The target is an Mrr restriction endonuclease-like protein from Streptomycetaceae.

Target sequence: MSDDEEYLEKSPAAARMGKAAEYLVAASCILATGGELNVSTSLVDDEGVDLVFHRRGSSTTLAVQVKARMSTGTQVQQGKLMAFVRSQTFQPRSDLDMLFVAVDVERGAIMTAWLIPSATFEAMVTEPNSRGRYRFSASMKPDSKDRWTPFRLTAAELPGRVLDRLAEL

Starting nanobody sequence: QVQLVESGGGLVQPGGSLRLSCAASRSINSDYVAGWYRQAPGKERESVASHPDDADAEYADSVKGRFTISRDNAKNTVYLQMNSLKPEDTAVYYCTTVDILRGERSWGQGTQVTVSS

In silico complex, binder last:
Amino acid sequence: MSDDEEYLEKSPAAARMGKAAEYLVAASCILATGGELNVSTSLVDDEGVDLVFHRRGSSTTLAVQVKARMSTGTQVQQGKLMAFVRSQTFQPRSDLDMLFVAVDVERGAIMTAWLIPSATFEAMVTEPNSRGRYRFSASMKPDSKDRWTPFRLTAAELPGRVLDRLAEL
Amino acid sequence: QVQLVESGGGLVQPGGSLRLSCAASRSINSDYVAGWYRQAPGKERESVASHPDDADAEYADSVKGRFTISRDNAKNTVYLQMNSLKPEDTAVYYCTTVDILRGERSWGQGTQVTVSS
């Protein structure tokens, strides 16, 4: 089974770990900003929006689709994050960002993140693969450079970048 | 907002070449991904080429090896060199840029390319 196929097959365990990553992102953003960021989730999960951020006192929101990979995975162990986005349901818009995160399962902590405006993601990927998926592949190594490096964030940087994105909307 | 104006489209025979140009109203340095899309009659608009300033260009499989995107940052101009043109390349070609950090896309008005004998 190819790496693409392995990551496309969702088990109940993979679904639980993905949901846990969303909670970790939300909690870290709330805590790091002293509650200036608040987070909600969609009741109906049919648009790929996992988290919705806003600042206290503002009606502006940033929708985020989260793709998480765990430190137990082969690619993360090799210092890479590889994830896939369905082309058929991907609809870029100004208030939607893609969030790719690598999670250290043992520490319960974010290792590396990429927060990418959805229109920028669309511009950086050219064609979906034969299975209708856009491939995201990026290096986690701090001294490396690839096309995704401008969006790469440490765990400490992510909450501030979310605030910056909200301020840009 | 970046304003984009395309030129260089036209009628060409199969096997021919064209160079499209796209003038931008401001600097399109590493803060922008430049690109070309096309839309054939009755089809969805599709990406043809993508050029981040500090990374290798990417191409649709259907044009790889025949088309080259480039840019001249001093002239704020993006180019698409199209060689070995085929009838299936007939489309309106659109220049586009995306401000990478804001995710704001700008489009040109498009230029027609027709490949016909």

All structures and binding effects described here come from computational prediction rather than measurement.

Q: What happens when P52E in the binder's CDR2 is combined with G103I in CDR3?

A: The pair is computed to be highly unfavorable, so the starting design remains the reference, the best design so far on which each step builds. Binder Pro52 originally rests against target Met124, while Gly103 grazes target Pro117, Ala119 and Thr120. The variant has no reliable binding pose. A charge beside methionine or bulk in place of glycine could be responsible, but this step cannot separate them.

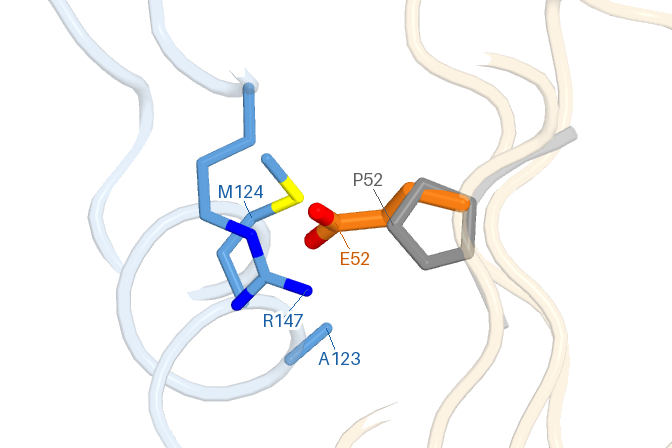
P52E is overlaid on the earlier pose near target Ala123, Met124 and Arg147, with the old side chain gray, the new one orange and the target's residues blue. These views use one predicted model apiece and draw its polar contacts as dashes; the text follows the consensus of the predictions, so the two can differ.

Q: How does A55F in CDR2 fare?

A: It is expected to enhance affinity and becomes part of the reference. Binder Ala55 contacts target Arg147, whereas Phe55 reaches Asp146 as well, probably because a broad ring can cover the nonpolar portions of these charged residues. Elsewhere, binder Ile100 gains contact with target Met124 and binder Leu101 with target Phe151, while binder Glu58 shifts its packing from target Arg147 to Thr126.

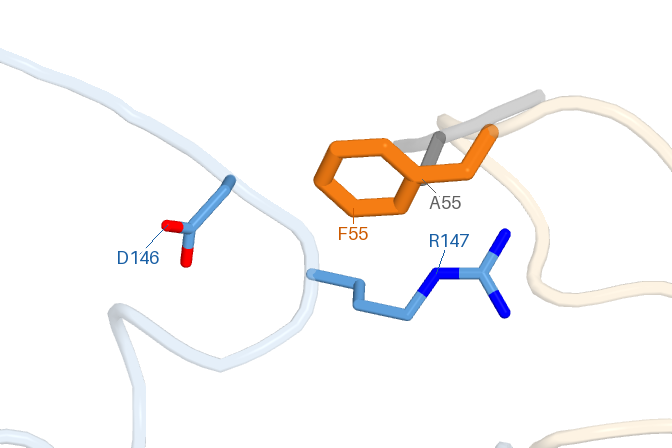
A55F is shown beside target Asp146 and Arg147.

Q: What does R105K in CDR3 do?

A: The modelled interface deteriorates sharply, and the mutation is dropped. Binder Arg105 forms a salt bridge with target Glu122, but with lysine the nanobody cannot be placed confidently. Since both residues are positive, charge alone seems insufficient. Arginine's longer reach and its flat guanidinium group, which can donate several hydrogen bonds, may matter.

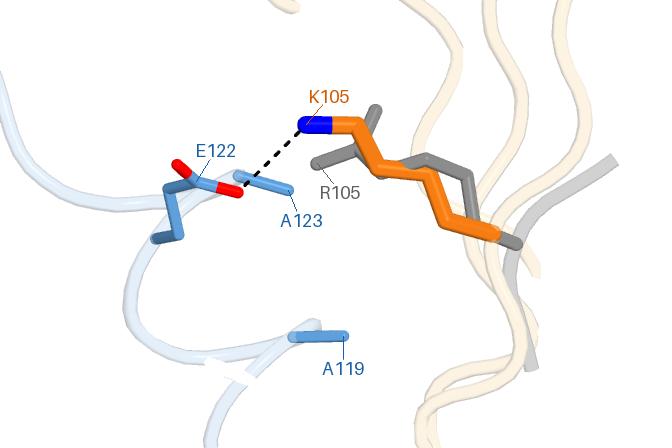
R105K appears with target Ala119, Glu122 and Ala123.

Q: What is the effect of V33W in CDR1?

A: This variant is expected to be a much weaker binder, so valine stays. Binder Val33 sits against target Ala123 and Met124, and no dependable pose emerges with tryptophan. The patch is nonpolar, but it probably lacks room for an indole ring.

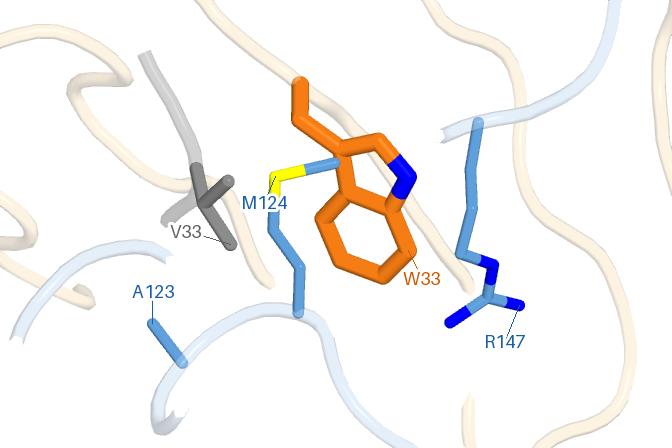
V33W is drawn with target Ala123, Met124 and Arg147.

Q: How does F55E compare with the reference?

A: It is computed to be strongly unfavorable, and Phe55 is retained. The binder's ring lies against target Asp146 and Arg147, whereas the glutamate variant has no trustworthy placement. Glutamate could in principle pair with that arginine, but it gives up the aromatic surface and may be repelled by the aspartate.

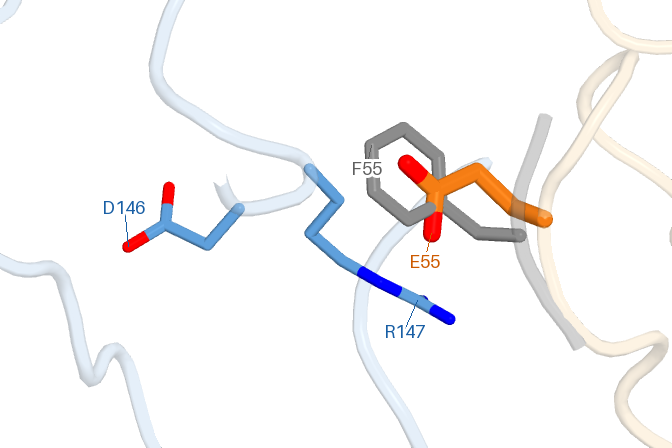
F55E is shown next to target Asp146 and Arg147.

Q: What follows from making E58D in CDR2 and I100M in CDR3 together?

A: The modelled interface improves, and both mutations are carried forward. Binder Glu58 touches target Thr126 and forms a salt bridge with Arg147. The shorter Asp58 gives up that bridge and adds a hydrogen bond to Thr126. Binder Met100 keeps isoleucine's backbone hydrogen bond to target Thr120 and its contacts with Thr120 and Phe151, while exchanging Met124 for Pro150.

Binder Pro52 also picks up contact with target Met124, and binder Asp56 a backbone hydrogen bond to target Arg147. A short hydrogen-bond acceptor and a flexible hydrophobic chain may seat the loops better, though neither mutation can be credited alone.

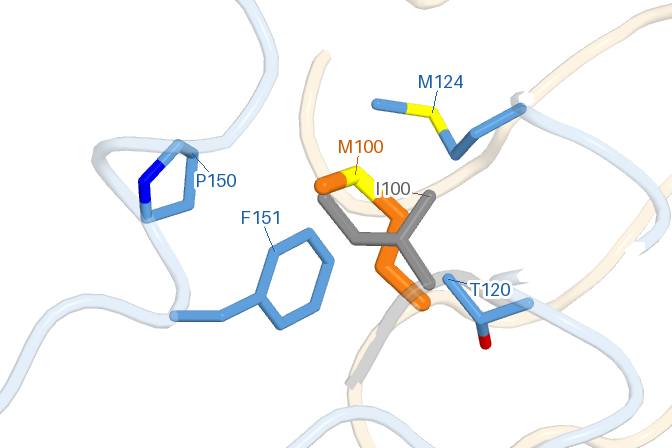
I100M is pictured among target Thr120, Met124, Pro150 and Phe151.

Q: What about S30N in CDR1?

A: It is expected to reduce affinity, leaving the reference unchanged. Neither serine nor asparagine makes steady contact with the target here. Binder Asp58 trades its hydrogen bond with target Thr126 for a salt bridge with Arg147, and binder Met100 gains contact with target Met124. The effect therefore looks indirect, and these shifts do not establish its cause.

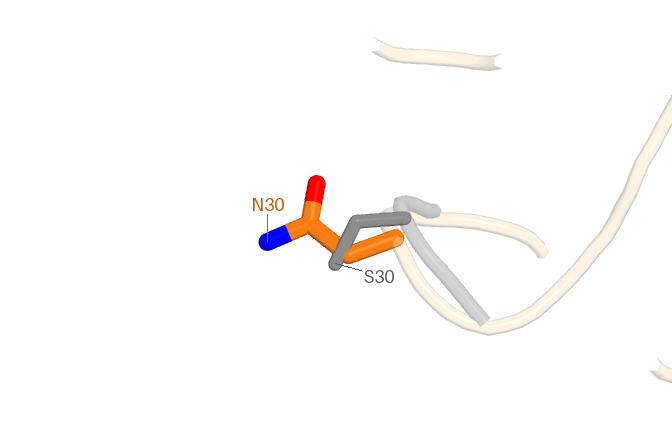
S30N is shown with no target residue close enough to draw.

Q: How does the design respond to G103D?

A: The modelled interface deteriorates severely, so glycine remains. Binder Gly103 only brushes target Pro117, Ala119 and Thr120, yet aspartate leaves the complex without a credible pose. This single mutation shows that the position matters in its own right. There may be little room for a side chain, especially a charged one, or CDR3 may need a backbone shape that glycine adopts most easily.

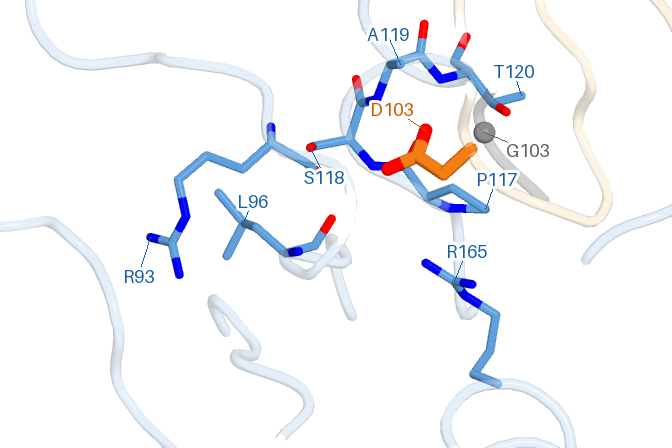
G103D is overlaid on the earlier pose, with nearby target residues including Pro117, Ala119, Thr120 and Arg165.

Q: What comes of D56S in CDR2?

A: It is computed to be roughly neutral and is not adopted. Binder Ser56 makes the same backbone hydrogen bond to target Arg147 as Asp56. A main-chain interaction need not depend on the side chain, which may explain why the negative charge is dispensable.

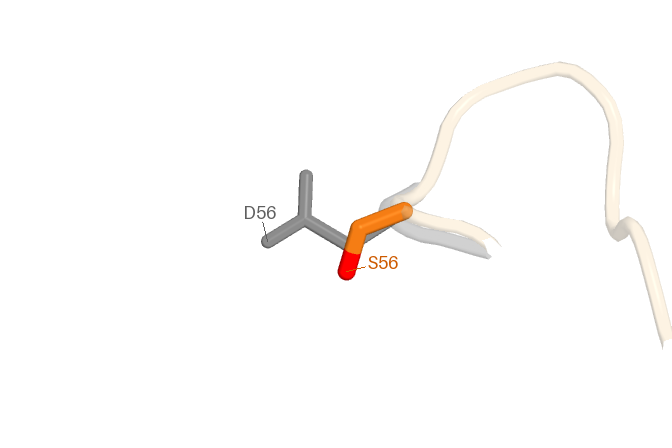
D56S appears without any target residue in drawing range.

Q: How do Y59H in CDR2 and G103I in CDR3 perform together?

A: The result is expected to be a far weaker binder, and neither mutation is kept. In the reference, binder Tyr59 lightly touches target Thr126, and Gly103 skims target Pro117, Ala119 and Thr120. The variant cannot be positioned reliably. Losing glycine is a plausible cause given G103D, but histidine may contribute too.

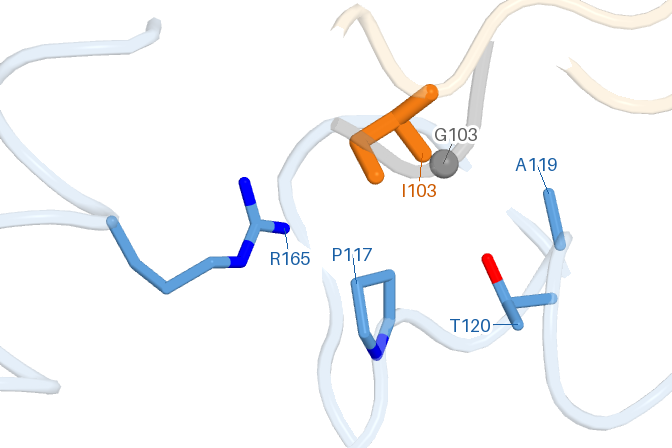
G103I is drawn beside target Pro117, Ala119, Thr120 and Arg165.

Q: What does D56E change?

A: Predicted affinity stays about the same, and the reference keeps Asp56. Binder Glu56 loses the backbone hydrogen bond to target Arg147 and makes only glancing contact with it. Together with D56S, this suggests a tolerant position where even that bond contributes little.

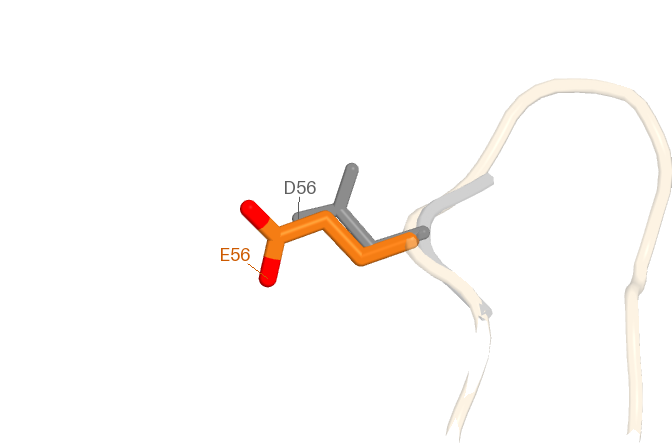
D56E is displayed with no target residue near enough to include.

Q: Where does R105Y leave the design?

A: The mutation is expected to reduce affinity greatly and is set aside. Binder Tyr105 replaces arginine's salt bridge to target Glu122 with a hydrogen bond. It also lies against target Ala119 and Ala123 and hydrogen-bonds to their backbones, while binder Leu101 loses its backbone hydrogen bond to target Arg161. The new contacts apparently cannot offset these losses. Since lysine also fares poorly, the site seems to need both arginine's charge and its shape.

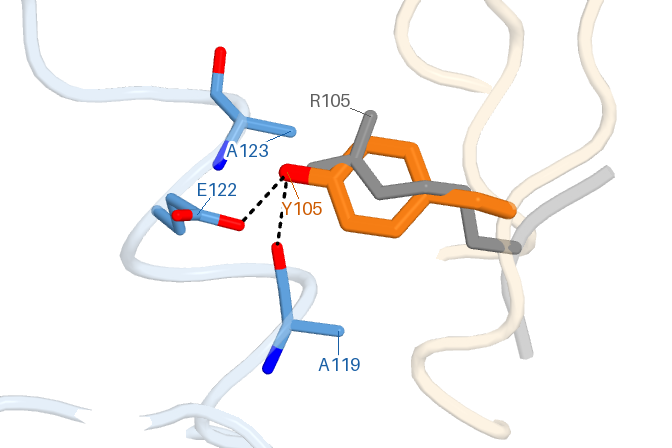
R105Y is shown with target Ala119, Glu122 and Ala123.

Q: What happens with D99L in CDR3?

A: This step is computed to be favorable, and Leu99 joins the reference. Both the old and new residues only graze target Thr120. Elsewhere, binder Asp61 gains packing against target Glu127, and binder Met100 loses its packing against target Thr120. These contacts do not readily explain the gain. Removing a charge near the interface or altering the loop's preferred shape might help.

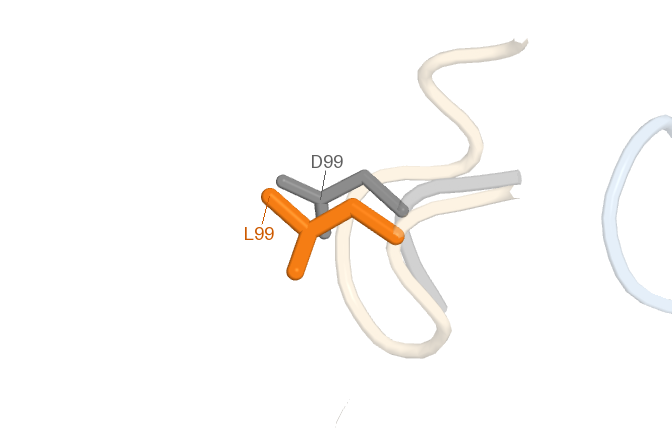
D99L is pictured with no target residue close enough to draw.

Q: What results from pairing A57E in CDR2 with G103L in CDR3?

A: The modelled interface deteriorates drastically, and the reference stands. Binder Ala57 has marginal contact with target Arg147, as Gly103 does with target Pro117, Ala119 and Thr120. No convincing pose remains after the mutations. This fits the other replacements of glycine, although the share due to Glu57 is unknown.

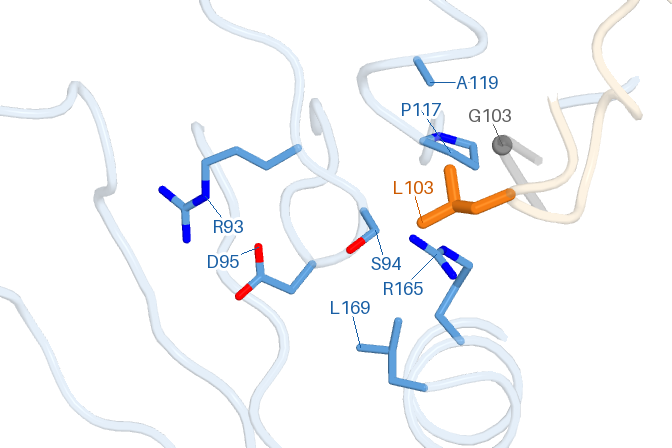
G103L appears among target residues including Pro117, Ala119, Arg165 and Leu169.

Q: How does the CDR2 pair F55L and Y59Q fare?

A: It is computed to be unfavorable and is not carried forward. In the current reference, binder Phe55 spans target Lys145, Asp146, Arg147 and Pro150, whereas Leu55 holds no lasting contact. Binder Gln59 brushes target Thr126 much as tyrosine does. At target Arg147, binder Pro52 loses contact and binder Asp56 swaps its backbone hydrogen bond for a salt bridge. Binder Val98 also gains contact with target Ala119. Leucine may be too small to replace the ring, but its effect is not isolated.

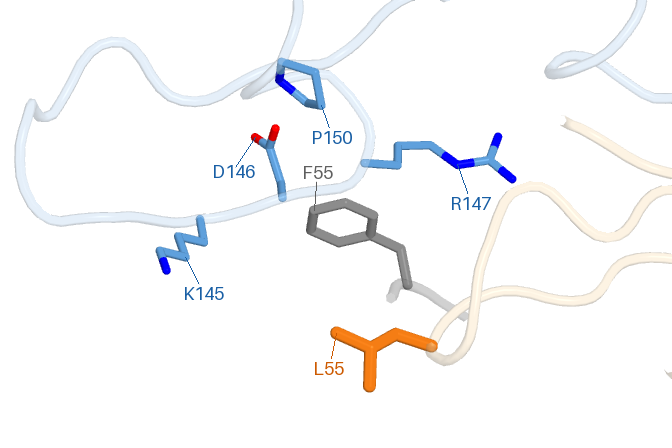
F55L is drawn with target Lys145, Asp146, Arg147 and Pro150.

Q: What does Y59R do on its own?

A: The variant is expected to be a much weaker binder, so tyrosine stays. Binder Tyr59 just reaches target Thr126, and Arg59 has similarly faint contact with target Glu127. However, binder framework residue Ser47 loses contact with target Thr126, and binder Pro52 with target Met124 and Arg147. Tyrosine may support the surrounding binding surface, so its loss could also contribute in the steps containing Y59H and Y59Q.

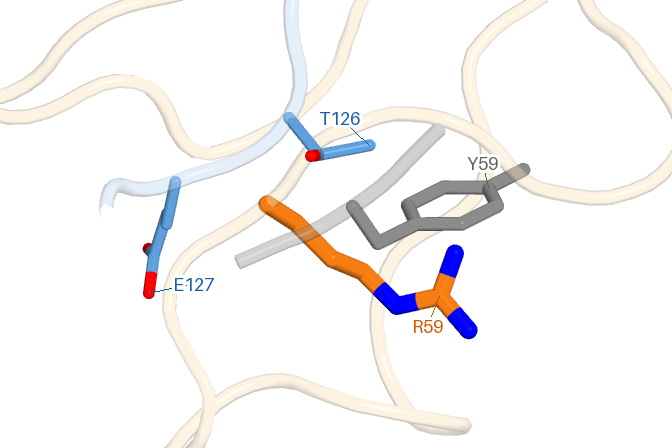
Y59R is shown near target Thr126 and Glu127.

Q: Which design comes out best overall?

A: The nanobody carrying A55F, E58D, D99L and I100M is expected to be a far stronger binder than the starting design, and its interface is predicted with confidence.

Final sequence: QVQLVESGGGLVQPGGSLRLSCAASRSINSDYVAGWYRQAPGKERESVASHPDDFDADYADSVKGRFTISRDNAKNTVYLQMNSLKPEDTAVYYCTTVLMLRGERSWGQGTQVTVSS

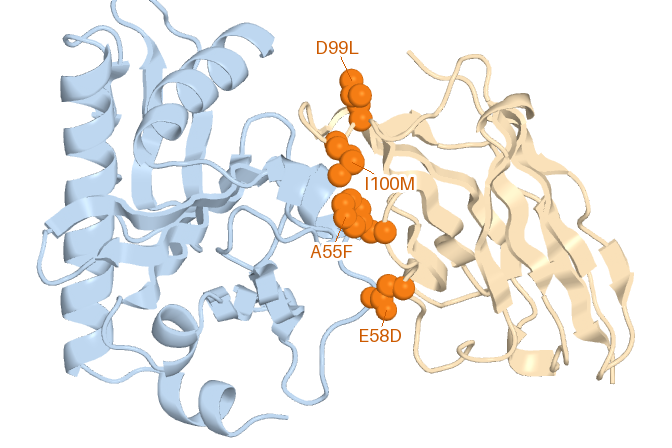
The whole final complex shows the target in pale blue and the binder in pale orange, with side chains that differ from the start as orange spheres.

Q: What does this target want from a binder?

A: The predictions favor an aromatic ring at binder position 55, covering the target's Lys145 to Arg147 loop and Pro150, and arginine at 105, paired with target Glu122. They also favor, as a pair, short Asp58 to hydrogen-bond with target Thr126 and flexible, hydrophobic Met100 against target Met124, Pro150 and Phe151. Leucine is preferred to aspartate at binder position 99 for unclear reasons, while position 56 accepts aspartate, serine or glutamate.

Compact nonpolar binder residues Val33, Pro52 and Val98 cover the target's helical patch at Thr120, Ala123 and Met124. Binder Ser47, Ser50, Asp61, Leu101 and Arg102 add further modelled contacts, though these, like Val98, are untested by mutation.

The predictions argue against great bulk at binder position 33, glutamate at 55, lysine or tyrosine at 105, and asparagine at 30. They also favor leaving the binder's Gly103 and Tyr59 in place, however lightly these residues touch the target.